The target was an acylphosphatase from a Poribacteria bacterium.

Target sequence: MNRRAHLYIMVSGKVQGVGFRYFTERSAKELNLVGYVKNLPTGQVEVVAEGEKLELDQFVQLVEKGPAIAKVTNVKIQERPLNKQYKTFEIRF

Starting nanobody, numbered sequentially rather than by an antibody scheme: QLQLVESGGGLVQAGGSMRLSCAASRNIDGGSIGWHRQAPGKQRELVAKILKKATIYADSVKGRFTISRDNTKNTVYLQMNSLKVEDTAVYYCAATLRDTFKPYWGQGTQVTVSS

Folding the sequences together gives this model.
């Protein structure tokens, strides 16, 4: 029974320059998730999160909402096999 | 209290397309709905799931399958293109209501992809 997952998440909207990466890092750490969040040159935000499926479901709902000044319009997610290379959740540049 | 009814399965040639439908007996506002599949001898796996603004796909179906929702009919669709023999499985509709941890399941629909 596999209770853990790896999610690759692409967030679109008004999501850069609005505290989104800080919001995401805090949310992930509170949910015991590992991975990273990164701004992309396209204006999107890339998120990788690994952890328990229940916490990942909650995390996706938080990412869909974003911080107050963000305007998330779309979230595309791919569930991938665990890669187990992350020990913490970090902001990447 | 929530009933899910799948339709659209059947036999299709490899490379072909098929569309599955899942009708929910009530609105899934704030929850999630989507598809899992179970091939013979394998564990059930996520295929695709849709939330309010988020979509989740298994990496194995990326670029070939599209999940969509009809806001007026409480219905979710799975468009399956470029089908492969390894896509053969029973496809189950599954939904979670807001604030529940246990999914509701449909009875499943068989999809068989022949070479």
């Amino acid at each position: 029974m596999n209770r853990r997952a790896h999610l690759y998440i692409m967030v679109s909207g008004k999501v850069q320059g609005v505290g989104f990466r800080y919001f995401t890092e805090r949310s992930a750490k509170e949910l015991n998730l590992v991975g990273y969040v990164k701004n992309l040159p396209t204006g999107q935000v890339e998120v990788v999160a690994e952890g328990e499926k229940l916490e990942l479901d909650q995390f996706v709902q938080l990412v869909e909402k974003g911080p107050a000044i963000a305007k998330v319009t779309n979230v595309k997610i791919q569930e991938r096999p665990l890669n187990k290379q992350y020990k913490t959740f970090e902001i990447r540049f | 209290q929530l009933q899910l009814v799948e339709s659209g399965g059947g036999l299709v040639q490899a490379g072909g397309s098929m569309r599955l439908s899942c009708a929910a007996s009530r609105n899934i506002d704030g929850g999630s709905i989507g598809w899992h599949r179970q091939a013979p001898g394998k564990q059930r796996e996520l295929v695709a799931k849709i939330l309010k603004k988020a979509t989740i796909y298994a990496d194995s179906v990326k670029g070939r399958f599209t999940i969509s929702r009809d806001n007026t009919k409480n219905t979710v669709y799975l468009q399956m293109n470029s089908l492969k023999v390894e896509d053969t499985a029973v496809y189950y509709c599954a939904a979670t209501l807001r604030d529940t941890f246990k999914p509701y399941w449909g009875q499943g629909t068989q999809v068989t992809v022949s070479s």

Every structure and every verdict on binding here was predicted, not measured.

## Trial 1: F101V

We began in the binder's CDR3 with F101V, which was predicted to weaken binding greatly. The phenylalanine had rested against target L54; with valine, the model could no longer place the binder reliably. A short, branched side chain probably could not cover the surface that the ring had reached. The starting design remained our reference, the best design so far.

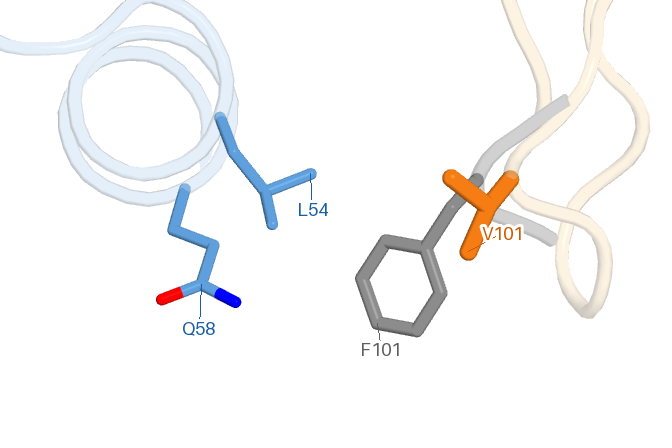
F101V beside target L54 and Q58, with the old side chain gray, the new one orange and target residues blue. Only one of the repeated predictions is pictured each time, with dashes for its possible hydrogen bonds; the text follows the consensus of the predictions, so the two can differ.

## Trial 2: A54G

In CDR2, A54G was predicted to be strongly deleterious. The alanine had packed against target V75 while its backbone hydrogen-bonded to target E64, and the variant had no dependable binding mode. Glycine removes a methyl group and frees the backbone, so both packing and loop shape may have suffered.

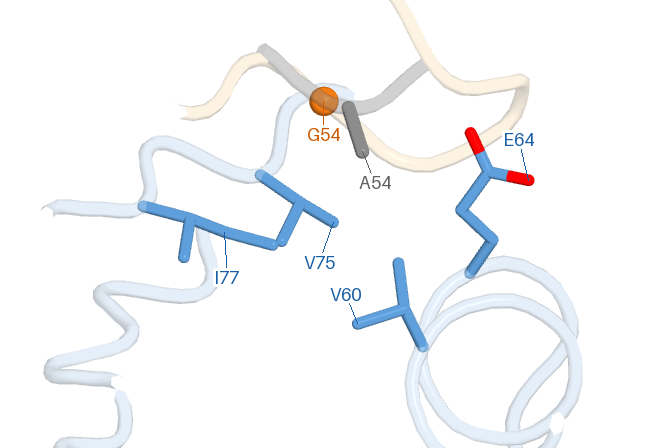
A54G laid onto the reference pose, with target V60, E64, V75 and I77.

## Trial 3: D99A

The CDR3 edit D99A made the nanobody more likely to bind, by the model. Neither residue kept a steady contact with the target, so contacts did not explain the gain. Perhaps shedding a negative charge helped near a site containing target D57 and E64. We carried D99A forward in the new reference.

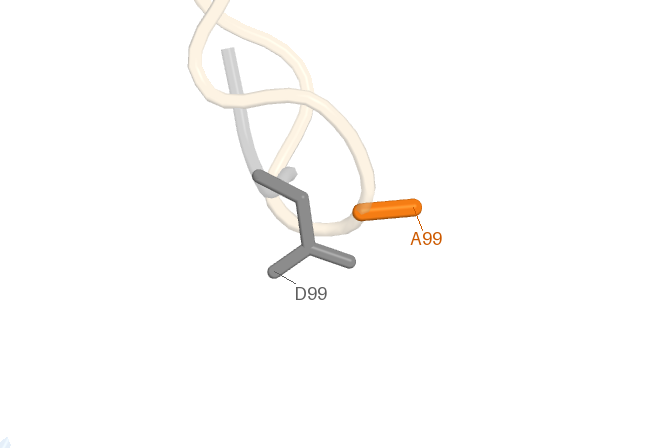
D99A, with no target residue close enough to draw.

## Trial 4: Y57M

Y57M, in CDR2, was superior by the score and joined the reference. Both residues made backbone-to-backbone hydrogen bonds with target I77 and E79, as neighboring strands do in a sheet. That pairing evidently needed no aromatic ring. Flexible methionine may have fitted better alongside it, although the unchanged contacts left the reason open.

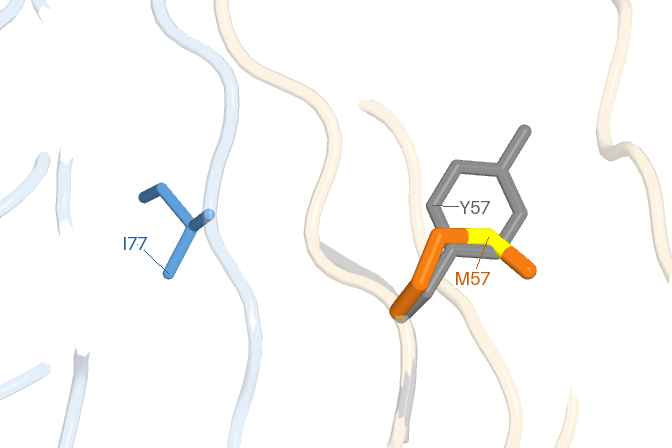
Y57M beside target I77.

## Trial 5: A54G

A54G was tried again on the updated reference, and it was far inferior by the score. Alanine's packing on target V75 and backbone bond to target E64 once more gave way to an uncertain complex. The gains elsewhere had not made this methyl group dispensable.

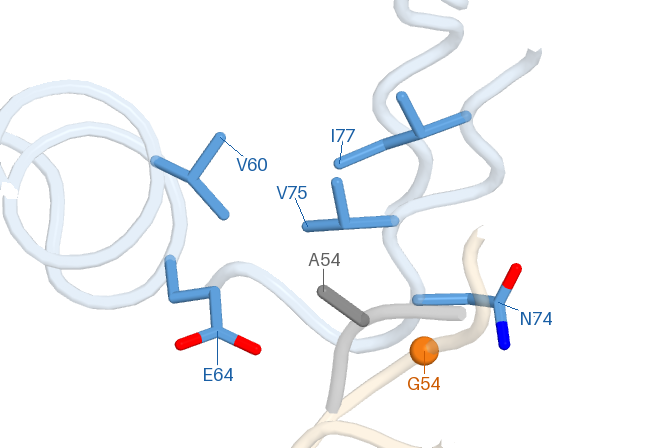
A54G among target V60, E64, N74, V75 and I77.

## Trial 6: K53L

Next door in CDR2, K53L was predicted to weaken binding sharply. Leucine preserved the backbone bonds to target E64 and V75 and the packing against E64. It even added packing on target V72, while binder A54 gained contact with E64. What disappeared was lysine's hydrogen bond to the V72 backbone, which suggested that this polar link was worth more than the extra packing.

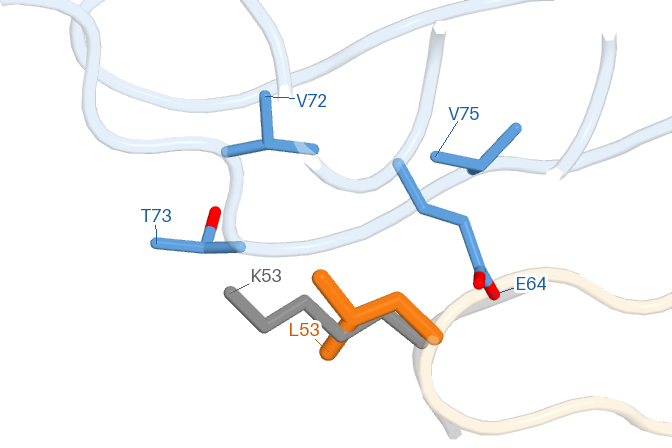
K53L with target E64, V72, T73 and V75.

## Trial 7: A58Y

With A58Y, in CDR2, the nanobody was much less likely to bind, by the model. Alanine had only grazed target E79, yet the tyrosine variant could not be positioned with confidence. Its neighbors, binder M57 and D59, both paired with the E79 backbone, so a bulky ring between them may have disturbed that pairing.

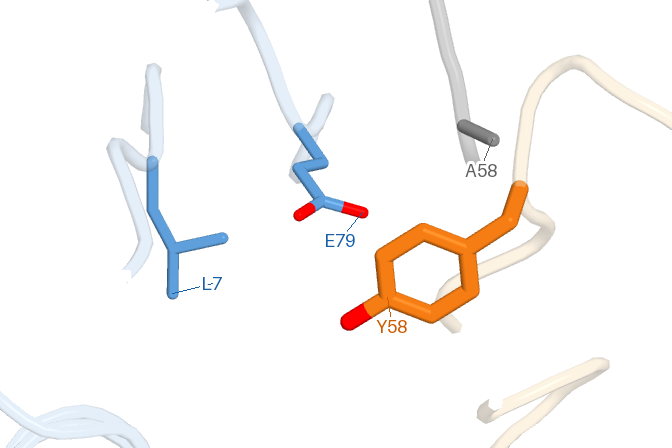
A58Y near target L7 and E79.

## Trial 8: L51H

L51H, also in CDR2, was predicted to be highly deleterious. Leucine had lightly brushed V60, Q61 and E64 on the target helix, whereas histidine left the binder's placement in doubt. A rigid, polar ring may have been a poor substitute for an aliphatic side chain beside V60.

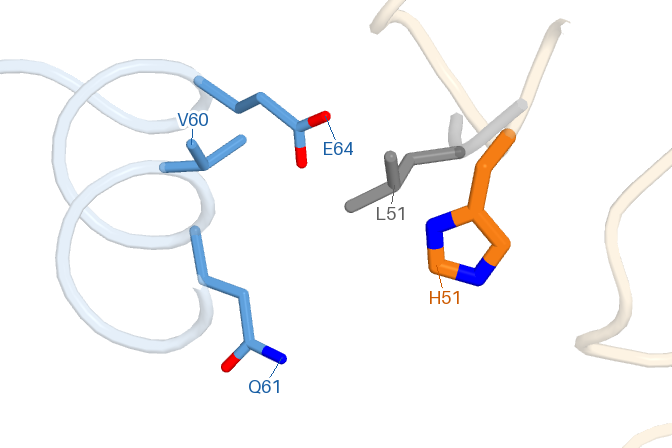
L51H facing target V60, Q61 and E64.

## Trial 9: K53E

Reversing a CDR2 charge with K53E gave a design far inferior by the score. Lysine had engaged target E64, V72 and V75; glutamate produced no trustworthy pose. Like leucine, its side chain could not donate a hydrogen bond to the V72 backbone, and its negative charge may also have repelled E64.

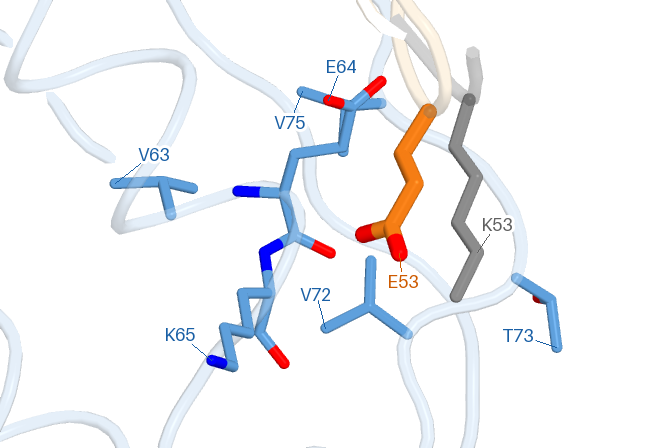
K53E laid onto the reference pose, with target V63, E64, K65, V72, T73 and V75.

## Trial 10: L51P

L51P made binding much less likely, by the model. In place of leucine's light touch on target V60, Q61 and E64, there was no convincing arrangement of the two proteins. Proline restricts the backbone and lacks an amide hydrogen, so it may have distorted CDR2. Taken with histidine, it suggested that leucine mattered more than its faint contacts implied.

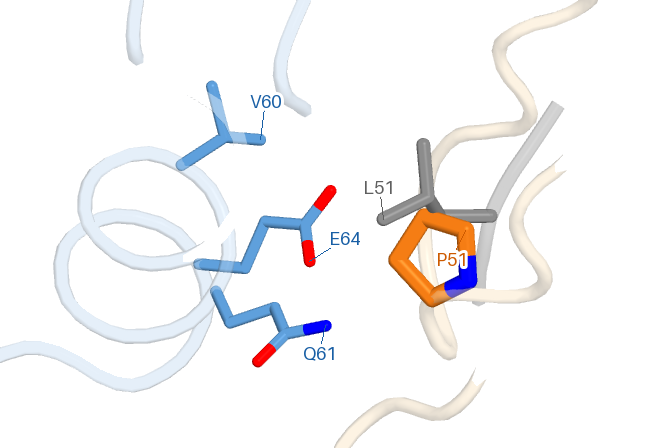
L51P beside target V60, Q61 and E64.

## Trial 11: R98K

Back in CDR3, R98K was predicted to be neutral. Arginine had just reached target Q61, and lysine made no lasting contact. The swap preserved the positive charge, and that marginal touch apparently counted for little. The reference kept its arginine.

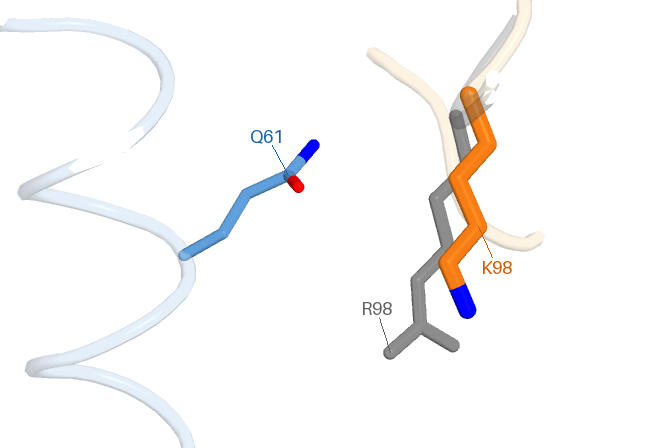
R98K near target Q61.

## Trial 12: L97E

L97E was predicted to strengthen binding, and it entered the reference alongside D99A and Y57M. Neither leucine nor glutamate at this CDR3 position touched the target consistently. However, the backbone of neighboring binder R98 gained a hydrogen bond to target Q61. The benefit may therefore have been indirect, through a shift in how the loop met the helix.

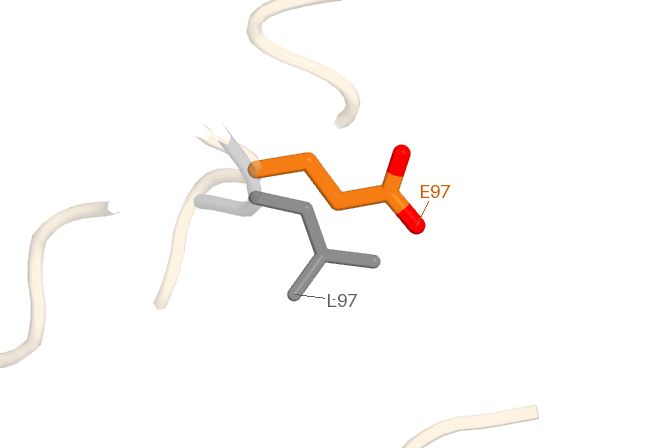
L97E, with no target residue near enough to show.

## Trial 13: K52R

The CDR2 edit K52R left the design about as likely to bind, by the model. Both residues hydrogen-bonded to target E64 through their backbone, and both offered a long, positive side chain near that acid. That likeness probably explained the tolerance, and the reference stayed as it was.

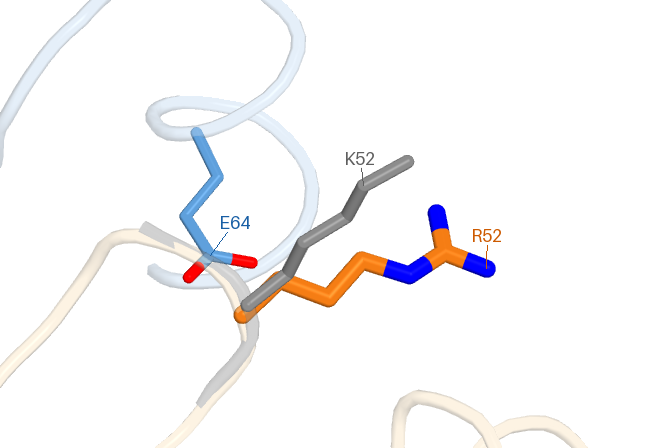
K52R beside target E64.

## Trial 14: A54V

A54V was predicted to be severely deleterious. Alanine had sat against target V75 with its backbone bonded to target E64, but valine yielded no reliable complex. With glycine also faring badly, the likely picture was a snug space between the target's helix and strand, suited to a methyl group and too tight for a branched side chain.

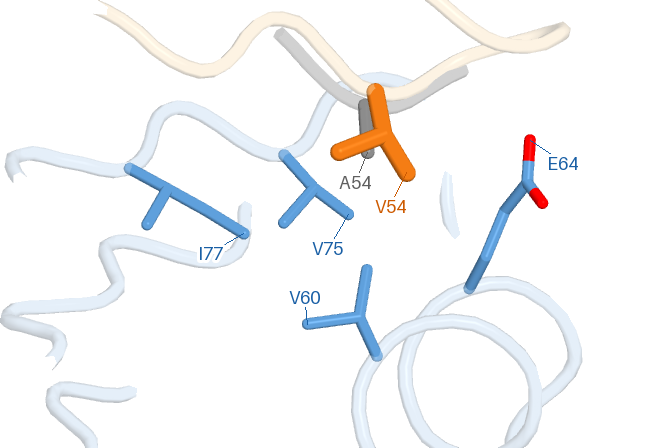
A54V among target V60, E64, V75 and I77.

## Trial 15: F101R

F101R, in CDR3, was inferior by the score. In this reference, the phenylalanine lay across target D57, Q58 and Q61. Arginine retained only the Q58 contact, and binder R98 lost its backbone bond to Q61. Although a positive charge might have seemed a match for D57, this result and the valine one suggested that the helix surface preferred a broad aromatic ring.

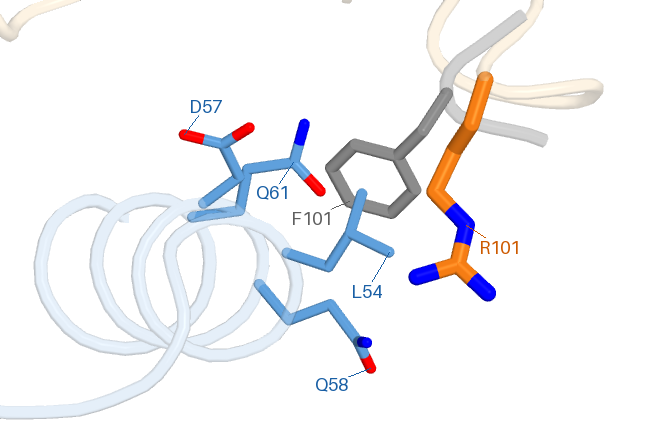
F101R with target L54, D57, Q58 and Q61.

## Trial 16: K52H

K52H was predicted to weaken binding substantially. The backbone bond to target E64 survived, and binder A54 gained packing on E64. Farther away, binder R98 lost its bond to target Q61, and binder K62 came close to the like charge of target R80. Since arginine had been tolerated, the shorter, mostly uncharged histidine may have shifted how the whole binder sat.

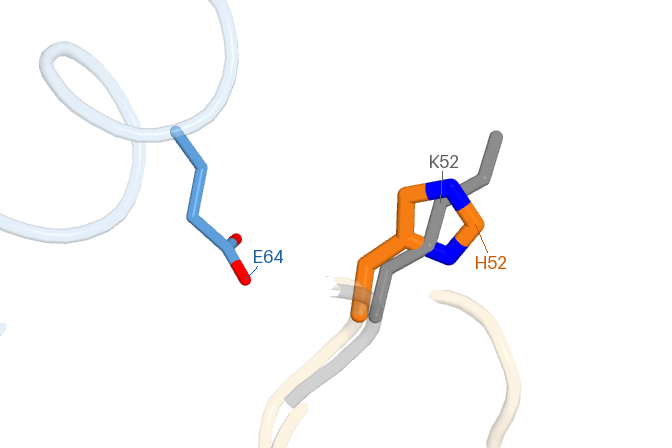
K52H next to target E64.

## Trial 17: G30A

In CDR1, G30A was level with the reference by the score and was not carried forward. Glycine had skimmed target Q61, while alanine had no persistent contact. This position seemed peripheral enough for an added methyl group to matter little.

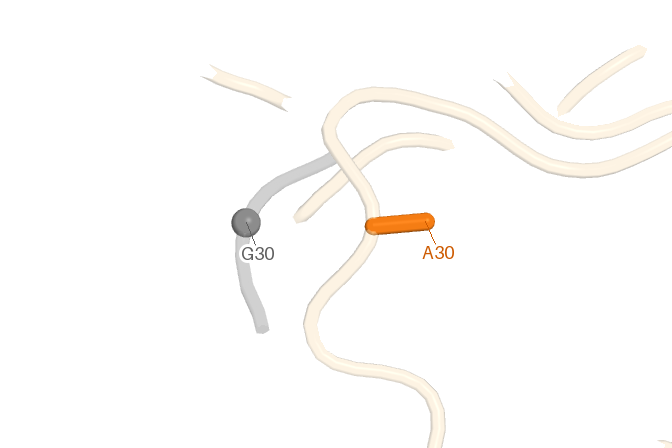
G30A with the old binder laid onto the new pose and no target residue close enough to draw.

## The overall best design

The best design combined Y57M, L97E and D99A. It was far superior to the start by the score, and its interface was predicted with confidence.

Final sequence: QLQLVESGGGLVQAGGSMRLSCAASRNIDGGSIGWHRQAPGKQRELVAKILKKATIMADSVKGRFTISRDNTKNTVYLQMNSLKVEDTAVYYCAATERATFKPYWGQGTQVTVSS

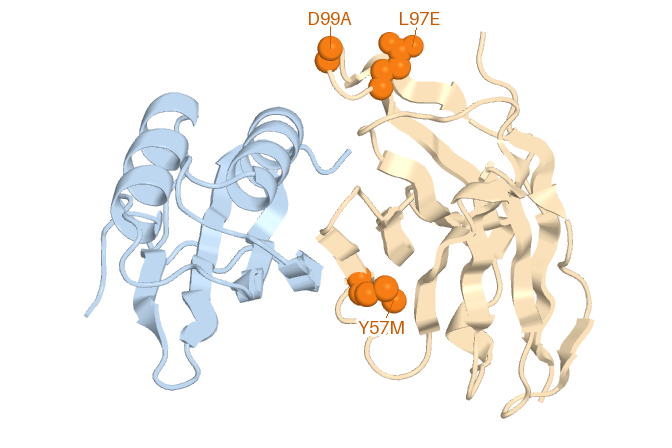
The final complex, with the target pale blue, the binder pale orange and the side chains that differ from the start as orange spheres.

So what did this target want? The predictions favored a CDR2 lying along the target's strand, with binder K53, T55, M57 and framework D59 pairing through their backbones with target V75, I77 and E79. Binder I56, L46 and K62 packed along that strand. Salt bridges joined binder K49 to target D57 and binder D59 to target R80, while binder Q43 reached target M1 and N2, although no edit tested these supporting contacts.

Among side chains, the model preferred leucine at binder position 51 against target V60, a long positive residue at 52, and lysine at 53 to reach the target's V72 backbone. It favored alanine at 54 and 58, and methionine over tyrosine at 57. In CDR3, it favored phenylalanine at 101 across the target helix, with glutamate at 97 and alanine at 99, though neither of those two made steady contact.

The predictions argued against shrinking or enlarging binder A54, putting a bulky ring at 58, making 53 hydrophobic or acidic, or giving up the ring at 101. They also disfavored histidine at 51 or 52 and proline at 51.